Fitting a helical minibinder to a Mut7-C RNase domain protein

How does a small helical protein hold on to a surface that mixes greasy side chains, exposed backbone and positive charges? Hydrocarbon favors burial, while polar groups give up water at a cost unless they find new partners. That is the problem posed by this site on a Mut7-C RNase domain-containing protein from Marinitoga. All complexes here are models, and the binding outcomes are predicted from them rather than measured.

The target sequence: MNEFCFILDATLGKLAQKIRILGFNAMYFNNITYEELEIFISKNSNCIVLTRNRKFYEKLKEKYDILFIKSDLWRAQLRFVVKKLNLKLINLKIFSRCIICNSQLVKVKKENYKDIIPDHVYRTCDEYSYCEKCQKIYWHGTHVEHVLCDLREIFKE

The starting binder, 71 residues long: NNQKDSEKYMIEAITIINQKRDQIEEHKDDKAAVKEILKEMMEKLEVLREKDEDVYEFAAEFVREFEALYQ

Predicted structure:
């Protein structure tokens, strides 16, 4: 069900984080040239490209799946992507992907990670995920509160 | 009716959805089992209706999307 992958340029760093919170593969490039990015896109042509660069969009729109993102506000950006691609709630895998490195998270048992979980979190939260690459524990509320609060508006017709 | 309570109920809803999605994925070839899991999902989410109706409506839409897939 979570089939979408995204390629985002440096103009969309915050959007990339939000897309990862929704559980999608979001490849973000902060310091790549557009020439290098175009080469990367050609090798990953099944992914949807997101950019605020009009010139780059116009260059590639006939060859690749690419969306021009007009707004500089992440909520408007995310809503535009959701509506343009007709994303449904069933496509989401919230809590499944690391916002830092884009790796898939592994579900873990809290008993095995007690020494890195804050005590008040350990007592109140039962579901935990772990990023092996970043060595970081995630629980409900770690990085998703803003997206969760806005999720209804983002998916609202 | 404060925003922190609404966040709490949204987290509860997503927790239920994630747990039941995992169960559905385990039984995706058994339509009768998926139907029972969706019924259980809706039963667990129903308690949210009186706590935060907007959160409940979000979660109910999720269930309806799953039901449409498995008709």
């Amino acid at each position: 069900m979570n089939e979408f992958c995204f390629i985002l340029d440096a103009t969309l760093g915050k959007l990339a984080q939000k897309i990862r919170i929704l559980g999608f593969n979001a490849m973000y490039f902060n310091n790549i040239t557009y020439e290098e990015l175009e080469i990367f896109i050609s090798k990953n042509s099944n992914c949807i490209v997101l950019t605020r660069n009009r010139k780059f969009y116009e260059k590639l729109k006939e060859k690749y799946d690419i969306l021009f993102i007009k707004s500089d506000l992440w909520r408007a950006q995310l809503r535009f992507v959701v509506k343009k691609l007709n994303l449904k709630l069933i496509n989401l895998k919230i809590f499944s992907r690391c916002i830092i490195c884009n790796s898939q998270l592994v579900k873990v048992k809290k008993e095995n990670y007690k020494d890195i979980i804050p005590d008040h979190v350990y007592r109140t939260c039962d579901e935990y995920s772990y990023c092996e690459k970043c060595q970081k524990i995630y629980w409900h509320g770690t990085h998703v509160e803003h997206v969760l609060c806005d999720l209804r508006e983002i998916f609202k017709e | 009716n404060n925003q922190k309570d609404s966040e709490k109920y949204m987290i509860e809803a997503i927790t239920i959805i994630n747990q039941k999605r995992d169960q559905i994925e385990e039984h995706k070839d058994d339509k009768a089992a998926v139907k029972e899991i969706l019924k259980e999902m809706m039963e667990k989410l129903e308690v949210l209706r009186e706590k935060d109706e907007d959160v409940y409506e979000f979660a109910a839409e999720f269930v309806r999307e799953f039901e449409a897939l498995y008709q």

The binder meets the target through helices 1 and 3. Each mutant is made from, and compared with, the best design so far, called the baseline.

What does Q3Y+E7D+M10V+F62Y do across these two helices? Computed binding goes down, and no reliable complex emerges. In the baseline, binder Gln3 and Glu7 meet the target's Cys149, Met10 grazes its Leu148 and Arg152, and Phe62 rests on its Leu89 and Ile90. The edits shorten two side chains and enlarge two others, so blame cannot be assigned to any one.

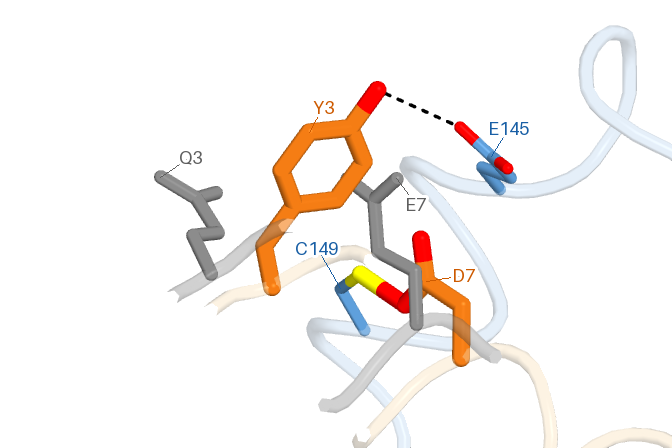
E7D and Q3Y near target Glu145 and Cys149, with old side chains gray, new ones orange and target residues blue. In every panel, a dashed line is a polar contact in that particular model; some don't hold up in repeat predictions, and the text doesn't count them.

How does N18A, in helix 1, fare? Computed binding falls steeply. Binder Asn18 hydrogen-bonds to the backbone of target Ile94, which alanine's methyl group cannot do. The mutant has no dependable placement on the target, suggesting that this polar link helps locate the helix.

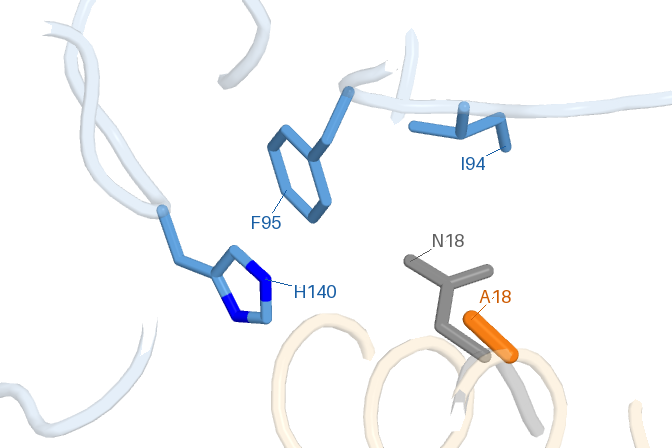
N18A laid onto the earlier design's pose, with target Ile94, Phe95 and His140.

What follows from D52H, in a binder loop? Computed binding stays about level. Neither aspartate nor histidine keeps a lasting contact with the target, which probably explains why removing the negative charge matters so little. The baseline keeps Asp52.

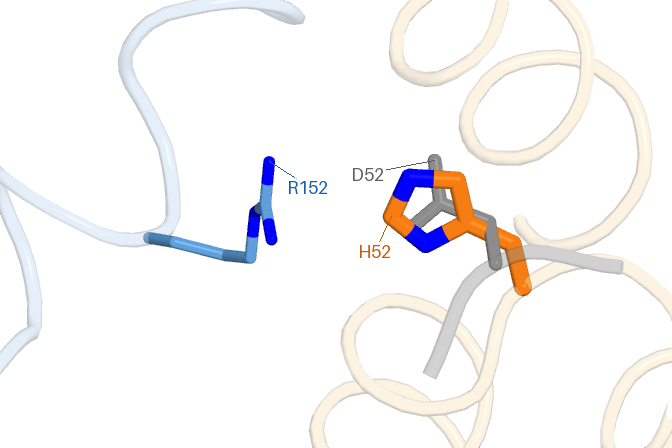
D52H beside target Arg152.

What is the effect of E65K in helix 3? Computed binding drops sharply, with no trustworthy complex. Binder Glu65 lies against target Leu89 and hydrogen-bonds to the backbone of Leu89 and Ile90. A carboxylate can accept bonds from backbone NH groups, whereas lysine's amine only donates, and its charge may also be unwelcome near target Lys88.

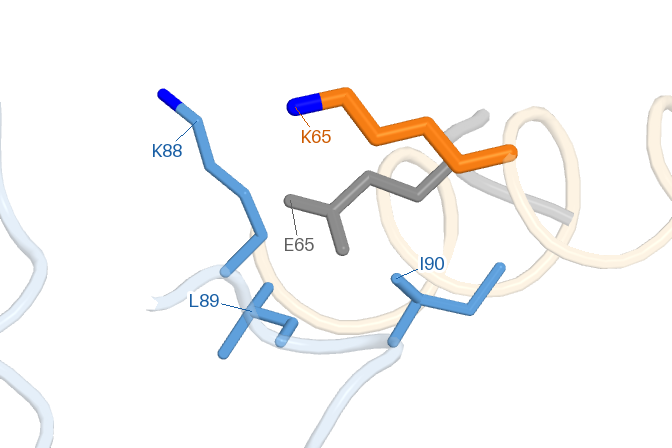
E65K with target Lys88, Leu89 and Ile90.

How does the design respond to S6V in helix 1? Computed binding goes up, and this mutant becomes the baseline. Binder Ser6 only brushes target Arg152, while valine lightly touches both Arg152 and Cys149. Binder Gln3 also settles against Cys149, although Leu69 leaves target Ile90. A small nonpolar group seems to suit this edge better than a hydroxyl.

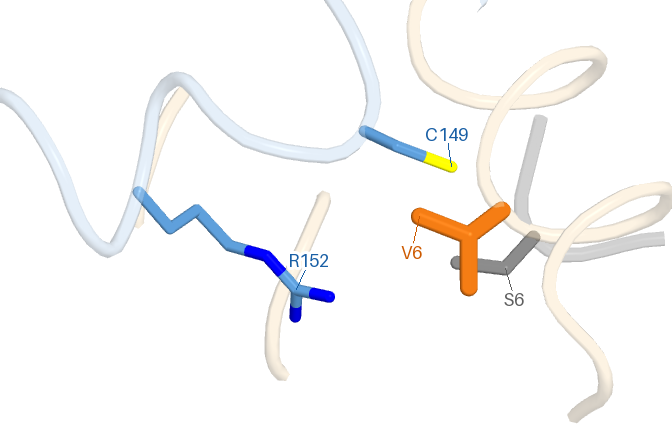
S6V with target Cys149 and Arg152.

What happens with F58V in helix 3? Down goes computed binding. The binder's phenylalanine spans target Leu89, Leu151 and Arg152, but valine meets Phe155 and Lys156 instead. Helix 1 gains contacts with target Arg152 and Leu89, yet binder Ile14 leaves target Phe95, Glu61 leaves Leu89, and Asp54 loses its salt bridge to Arg152. Valine may be too short to hold this arrangement together.

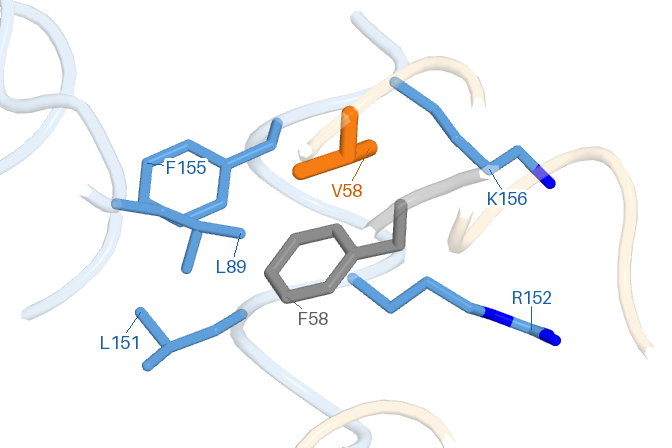
F58V with target Leu89, Leu151, Arg152, Phe155 and Lys156.

Where does V6S+E7I+I11T+E65Q leave the design? Computed binding declines. Binder Ile7 removes a charge repulsion with target Glu145, and Gln65 keeps the bonds to the backbone of target Leu89 and Ile90. However, Ser6 has no persistent contact, Thr11 lacks isoleucine's reach to target Leu148, and binder Gln19 loses a hydrogen bond to target Glu127. Reduced nonpolar contact is a plausible cause, though no edit is isolated.

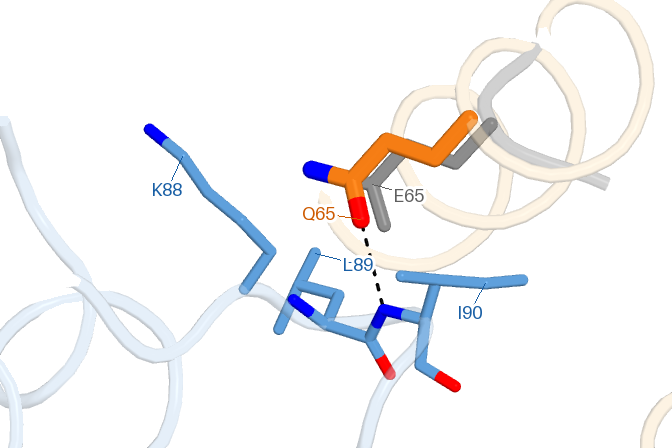
E65Q with target Lys88, Leu89 and Ile90.

What comes of V6S+I14L+D54E+Y70F? This mutant has lower computed binding. Binder Leu14 touches target Leu148 in place of Ile94 and Phe95, and Ser6 hydrogen-bonds to target Arg152 but lacks valine's touch on Cys149. Glu54 retains the salt bridge to Arg152, while binder position 70 stays out of the interface. Undoing the helpful Val6, reshaping position 14, or both could account for the loss.

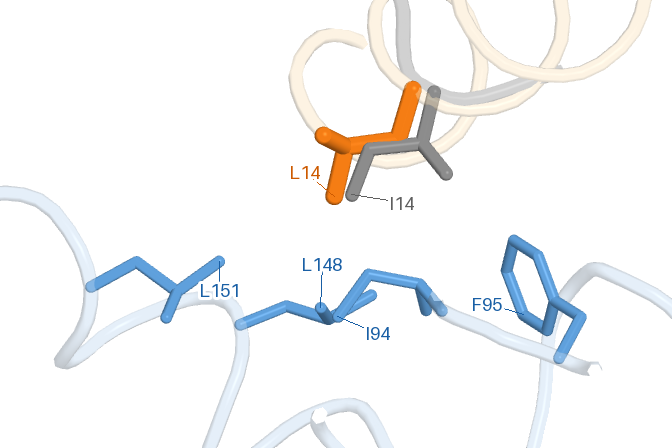
I14L with target Ile94, Phe95, Leu148 and Leu151.

How does V6F+E7Y+N18M+V55E turn out? Computed binding goes down by a wide margin, and the binder finds no convincing position. Aromatic rings replace smaller side chains beside target Cys149, a charge replaces binder Val55 near target Arg152, and methionine cannot reproduce Asn18's bond to the target backbone. That last change echoes N18A, but any of the four could contribute.

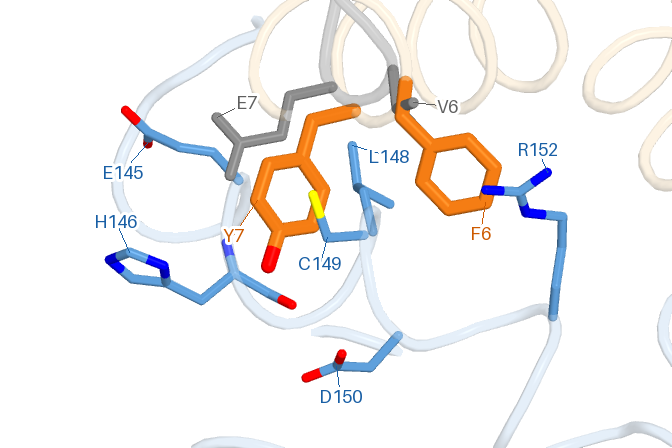
E7Y and V6F laid onto the earlier design's pose, with target Glu145, His146, Leu148, Cys149, Asp150 and Arg152.

What does I11V do in helix 1? Computed binding hardly moves, so Ile11 stays. Valine, one carbon smaller, still rests on target His140 but no longer reaches Leu148, while binder Leu69 regains target Ile90. In this pose, the extra carbon appears dispensable.

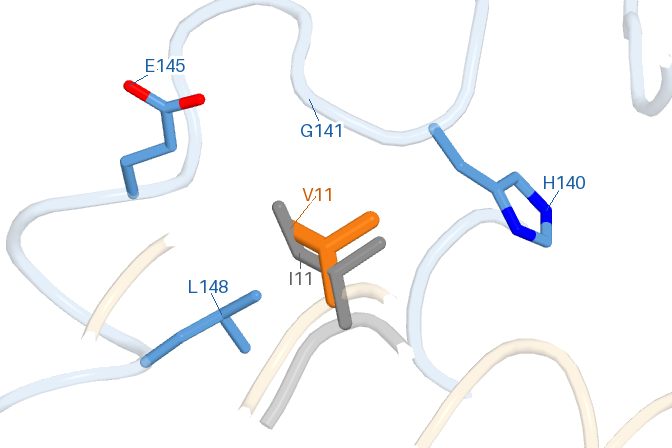
I11V with target His140, Gly141, Glu145 and Leu148.

What is the result of E65V in helix 3? Computed binding plunges, leaving no credible pose. Valine cannot make the hydrogen bonds that binder Glu65 offers the backbone of target Leu89 and Ile90. Since both a positive and a nonpolar replacement fare badly, the likely need is for a hydrogen-bond acceptor.

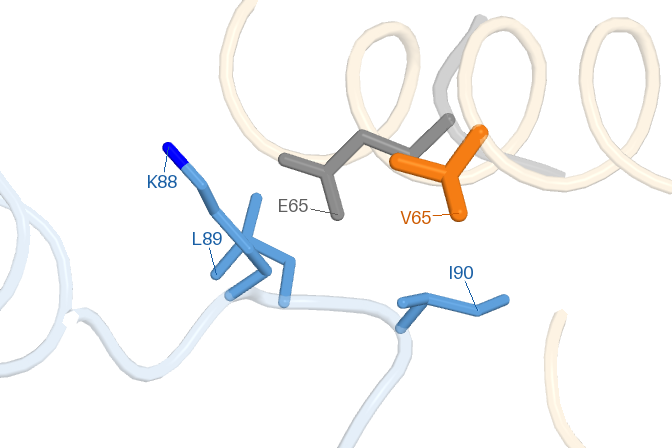
E65V laid onto the earlier design's pose, with target Lys88, Leu89 and Ile90.

What does D54E, in helix 3, do on its own? Computed binding is essentially unchanged, and the edit is not kept. Glutamate preserves the binder's salt bridge to target Arg152, though it lies less closely against that side chain. A flexible arginine can presumably accommodate either length of acid.

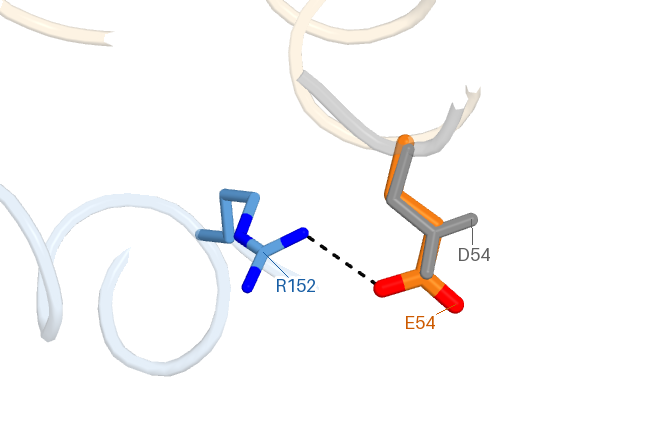
D54E with target Arg152.

How does F62E, in helix 3, play out? Computed binding rises, giving a new baseline. The binder's phenylalanine rests on target Leu89 and Ile90, whereas glutamate lies along Lys88 and Leu89 and hydrogen-bonds to the Leu89 backbone. The pose shifts as well: binder Glu7, Met10 and Ile11 gain target Leu148, Arg152 and Phe95 respectively, while Ile14 leaves Phe95 and Thr15 leaves His140. This greasy-looking patch apparently rewards a partner for its backbone, though the repositioning may contribute too.

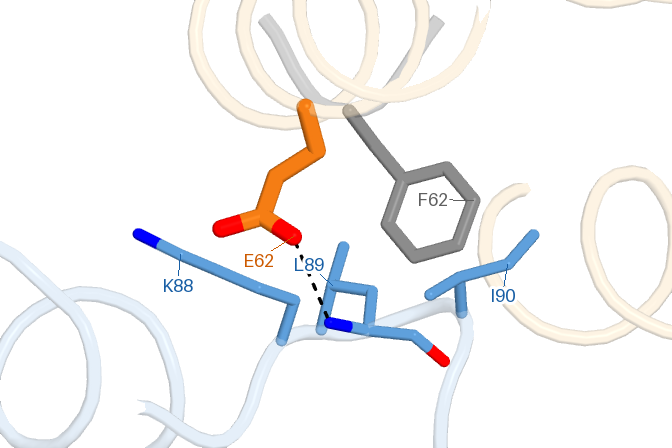
F62E with target Lys88, Leu89 and Ile90, the old binder laid onto the new pose.

What happens when V6F is made alone? There is a large fall in computed binding, and the complex cannot be modeled with confidence. Binder Val6 now sits against target Cys149, where a phenyl ring probably lacks room. Together with the serine result, this points to a side chain that is both nonpolar and small.

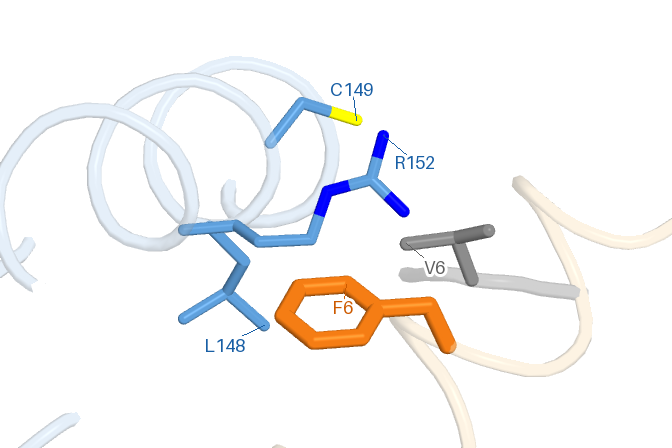
V6F with target Leu148, Cys149 and Arg152.

How does I17V, in helix 1, compare? Computed binding goes far down, with no well-defined pose. Binder Ile17 nestles against target Leu89 and Ile90, and valine may fall short of them. Losing one carbon thus costs much more here than it did at binder position 11 in the earlier pose.

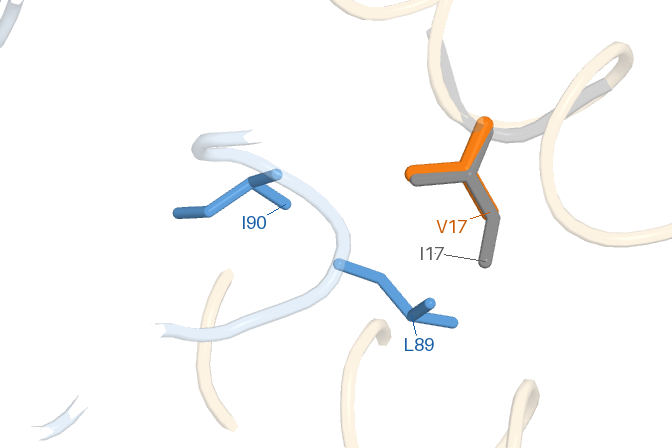
I17V with target Leu89 and Ile90.

What does R21D+D54L+F58Y+E62V bring? Computed binding sinks heavily, and no placement is reliable. The mutant gives up binder Arg21, which bonds to the backbone of target Ile90 and Leu92, along with Asp54's salt bridge to target Arg152 and Glu62's bond to the Leu89 backbone. Tyr58 also adds a hydroxyl near target Leu89 and Phe155. With so many links removed together, their separate costs are unknown.

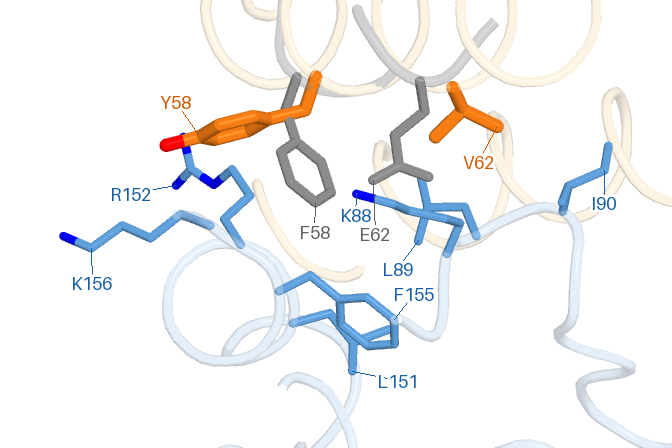
F58Y and E62V laid onto the earlier design's pose, with target Lys88, Leu89, Ile90, Leu151, Arg152, Phe155 and Lys156.

What is the outcome of E62K? Computed binding goes down sharply, and the model offers no secure complex. Lysine cannot accept binder Glu62's hydrogen bond from the target Leu89 backbone, and it would set a positive charge beside target Lys88. Neutral phenylalanine supported a complex from this position, so repulsion probably adds to the cost of the missing bond.

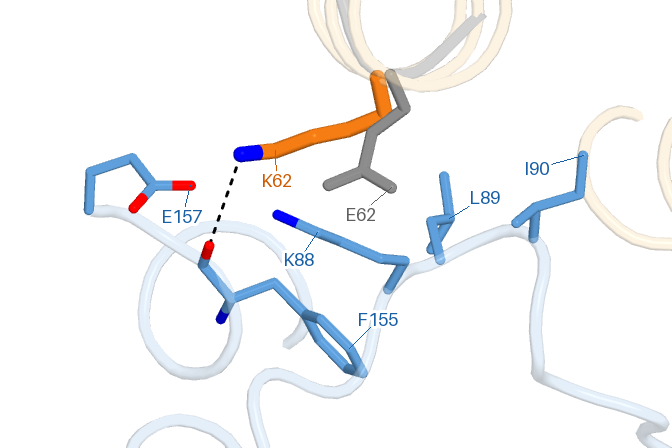
E62K with target Lys88, Leu89, Ile90, Phe155 and Glu157.

What does Q3E+I17L+D54E+F58L do across helices 1 and 3? Computed binding goes up greatly, and all four edits are kept. Binder Glu3 still touches target Cys149, and Leu17 still covers target Leu89 and Ile90. Glu54 now forms salt bridges with both Arg152 and Lys156 of the target, despite nearby Glu153. Leu58 keeps Arg152 but gives up Leu89 and Phe155, while binder Met10 gains Leu89, Val6 gains Arg152 and Ile11 gains target Thr142. The smaller residue at 58 may let the helices reseat, but no edit can claim the gain, and D54E alone made little difference on an earlier baseline.

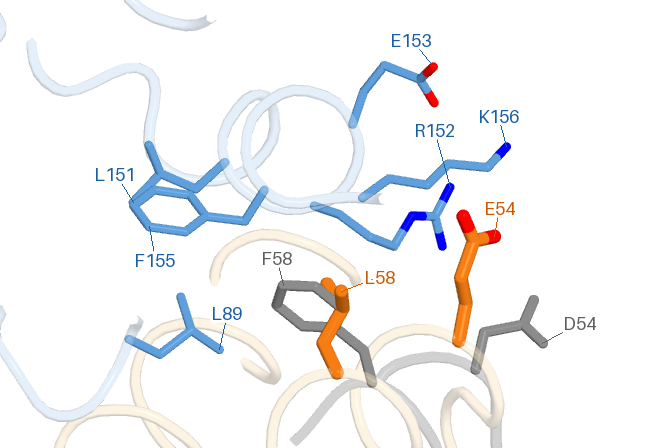
F58L and D54E with target Leu89, Leu151, Arg152, Glu153, Phe155 and Lys156.

This mutant is the best overall. It carries Q3E+S6V+I17L+D54E+F58L+F62E, with a confidently modeled interface and far higher computed binding than the starting design.

Its sequence: NNEKDVEKYMIEAITILNQKRDQIEEHKDDKAAVKEILKEMMEKLEVLREKDEEVYELAAEEVREFEALYQ

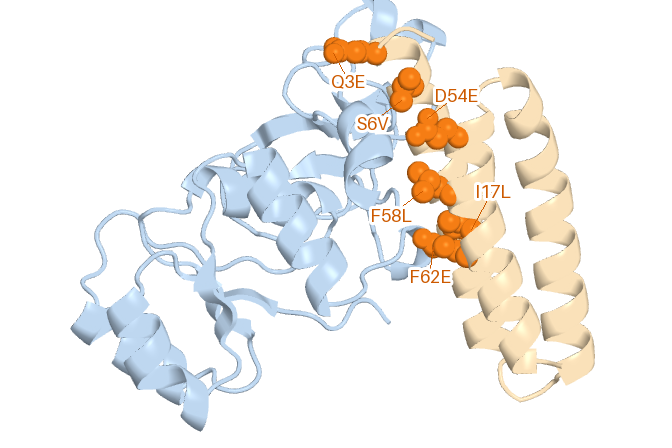
The whole final complex, with the target pale blue, the binder pale orange and side chains that differ from the start as orange spheres.

For this target, the predictions favor a nonpolar stripe along helix 1, with binder Met10, Ile11, Ile14 and Leu17 covering target Leu89, Ile90, Leu92, Ile94, Phe95, Leu148 and Leu151. Size appears to matter: position 6 prefers valine beside target Cys149, position 17 suits isoleucine or leucine, and position 58 supports phenylalanine or, in the final combination, leucine.

They also favor polar partners for the target's backbone. In the final model, binder Asn18 bonds to target Leu92, Arg21 to Ile90 and Leu92, and Glu62 to Leu89 and Ile90. Binder acids answer the target's positive charges, with Glu65 pairing with Lys88, Asp52 with Arg152, and Glu54 with Arg152 and Lys156, although Asp52 was dispensable when tested in the starting design.

The predictions argue against a bulky ring at binder position 6, valine at 17, 58 or 65, lysine at 62 or 65, and removing the amide at 18.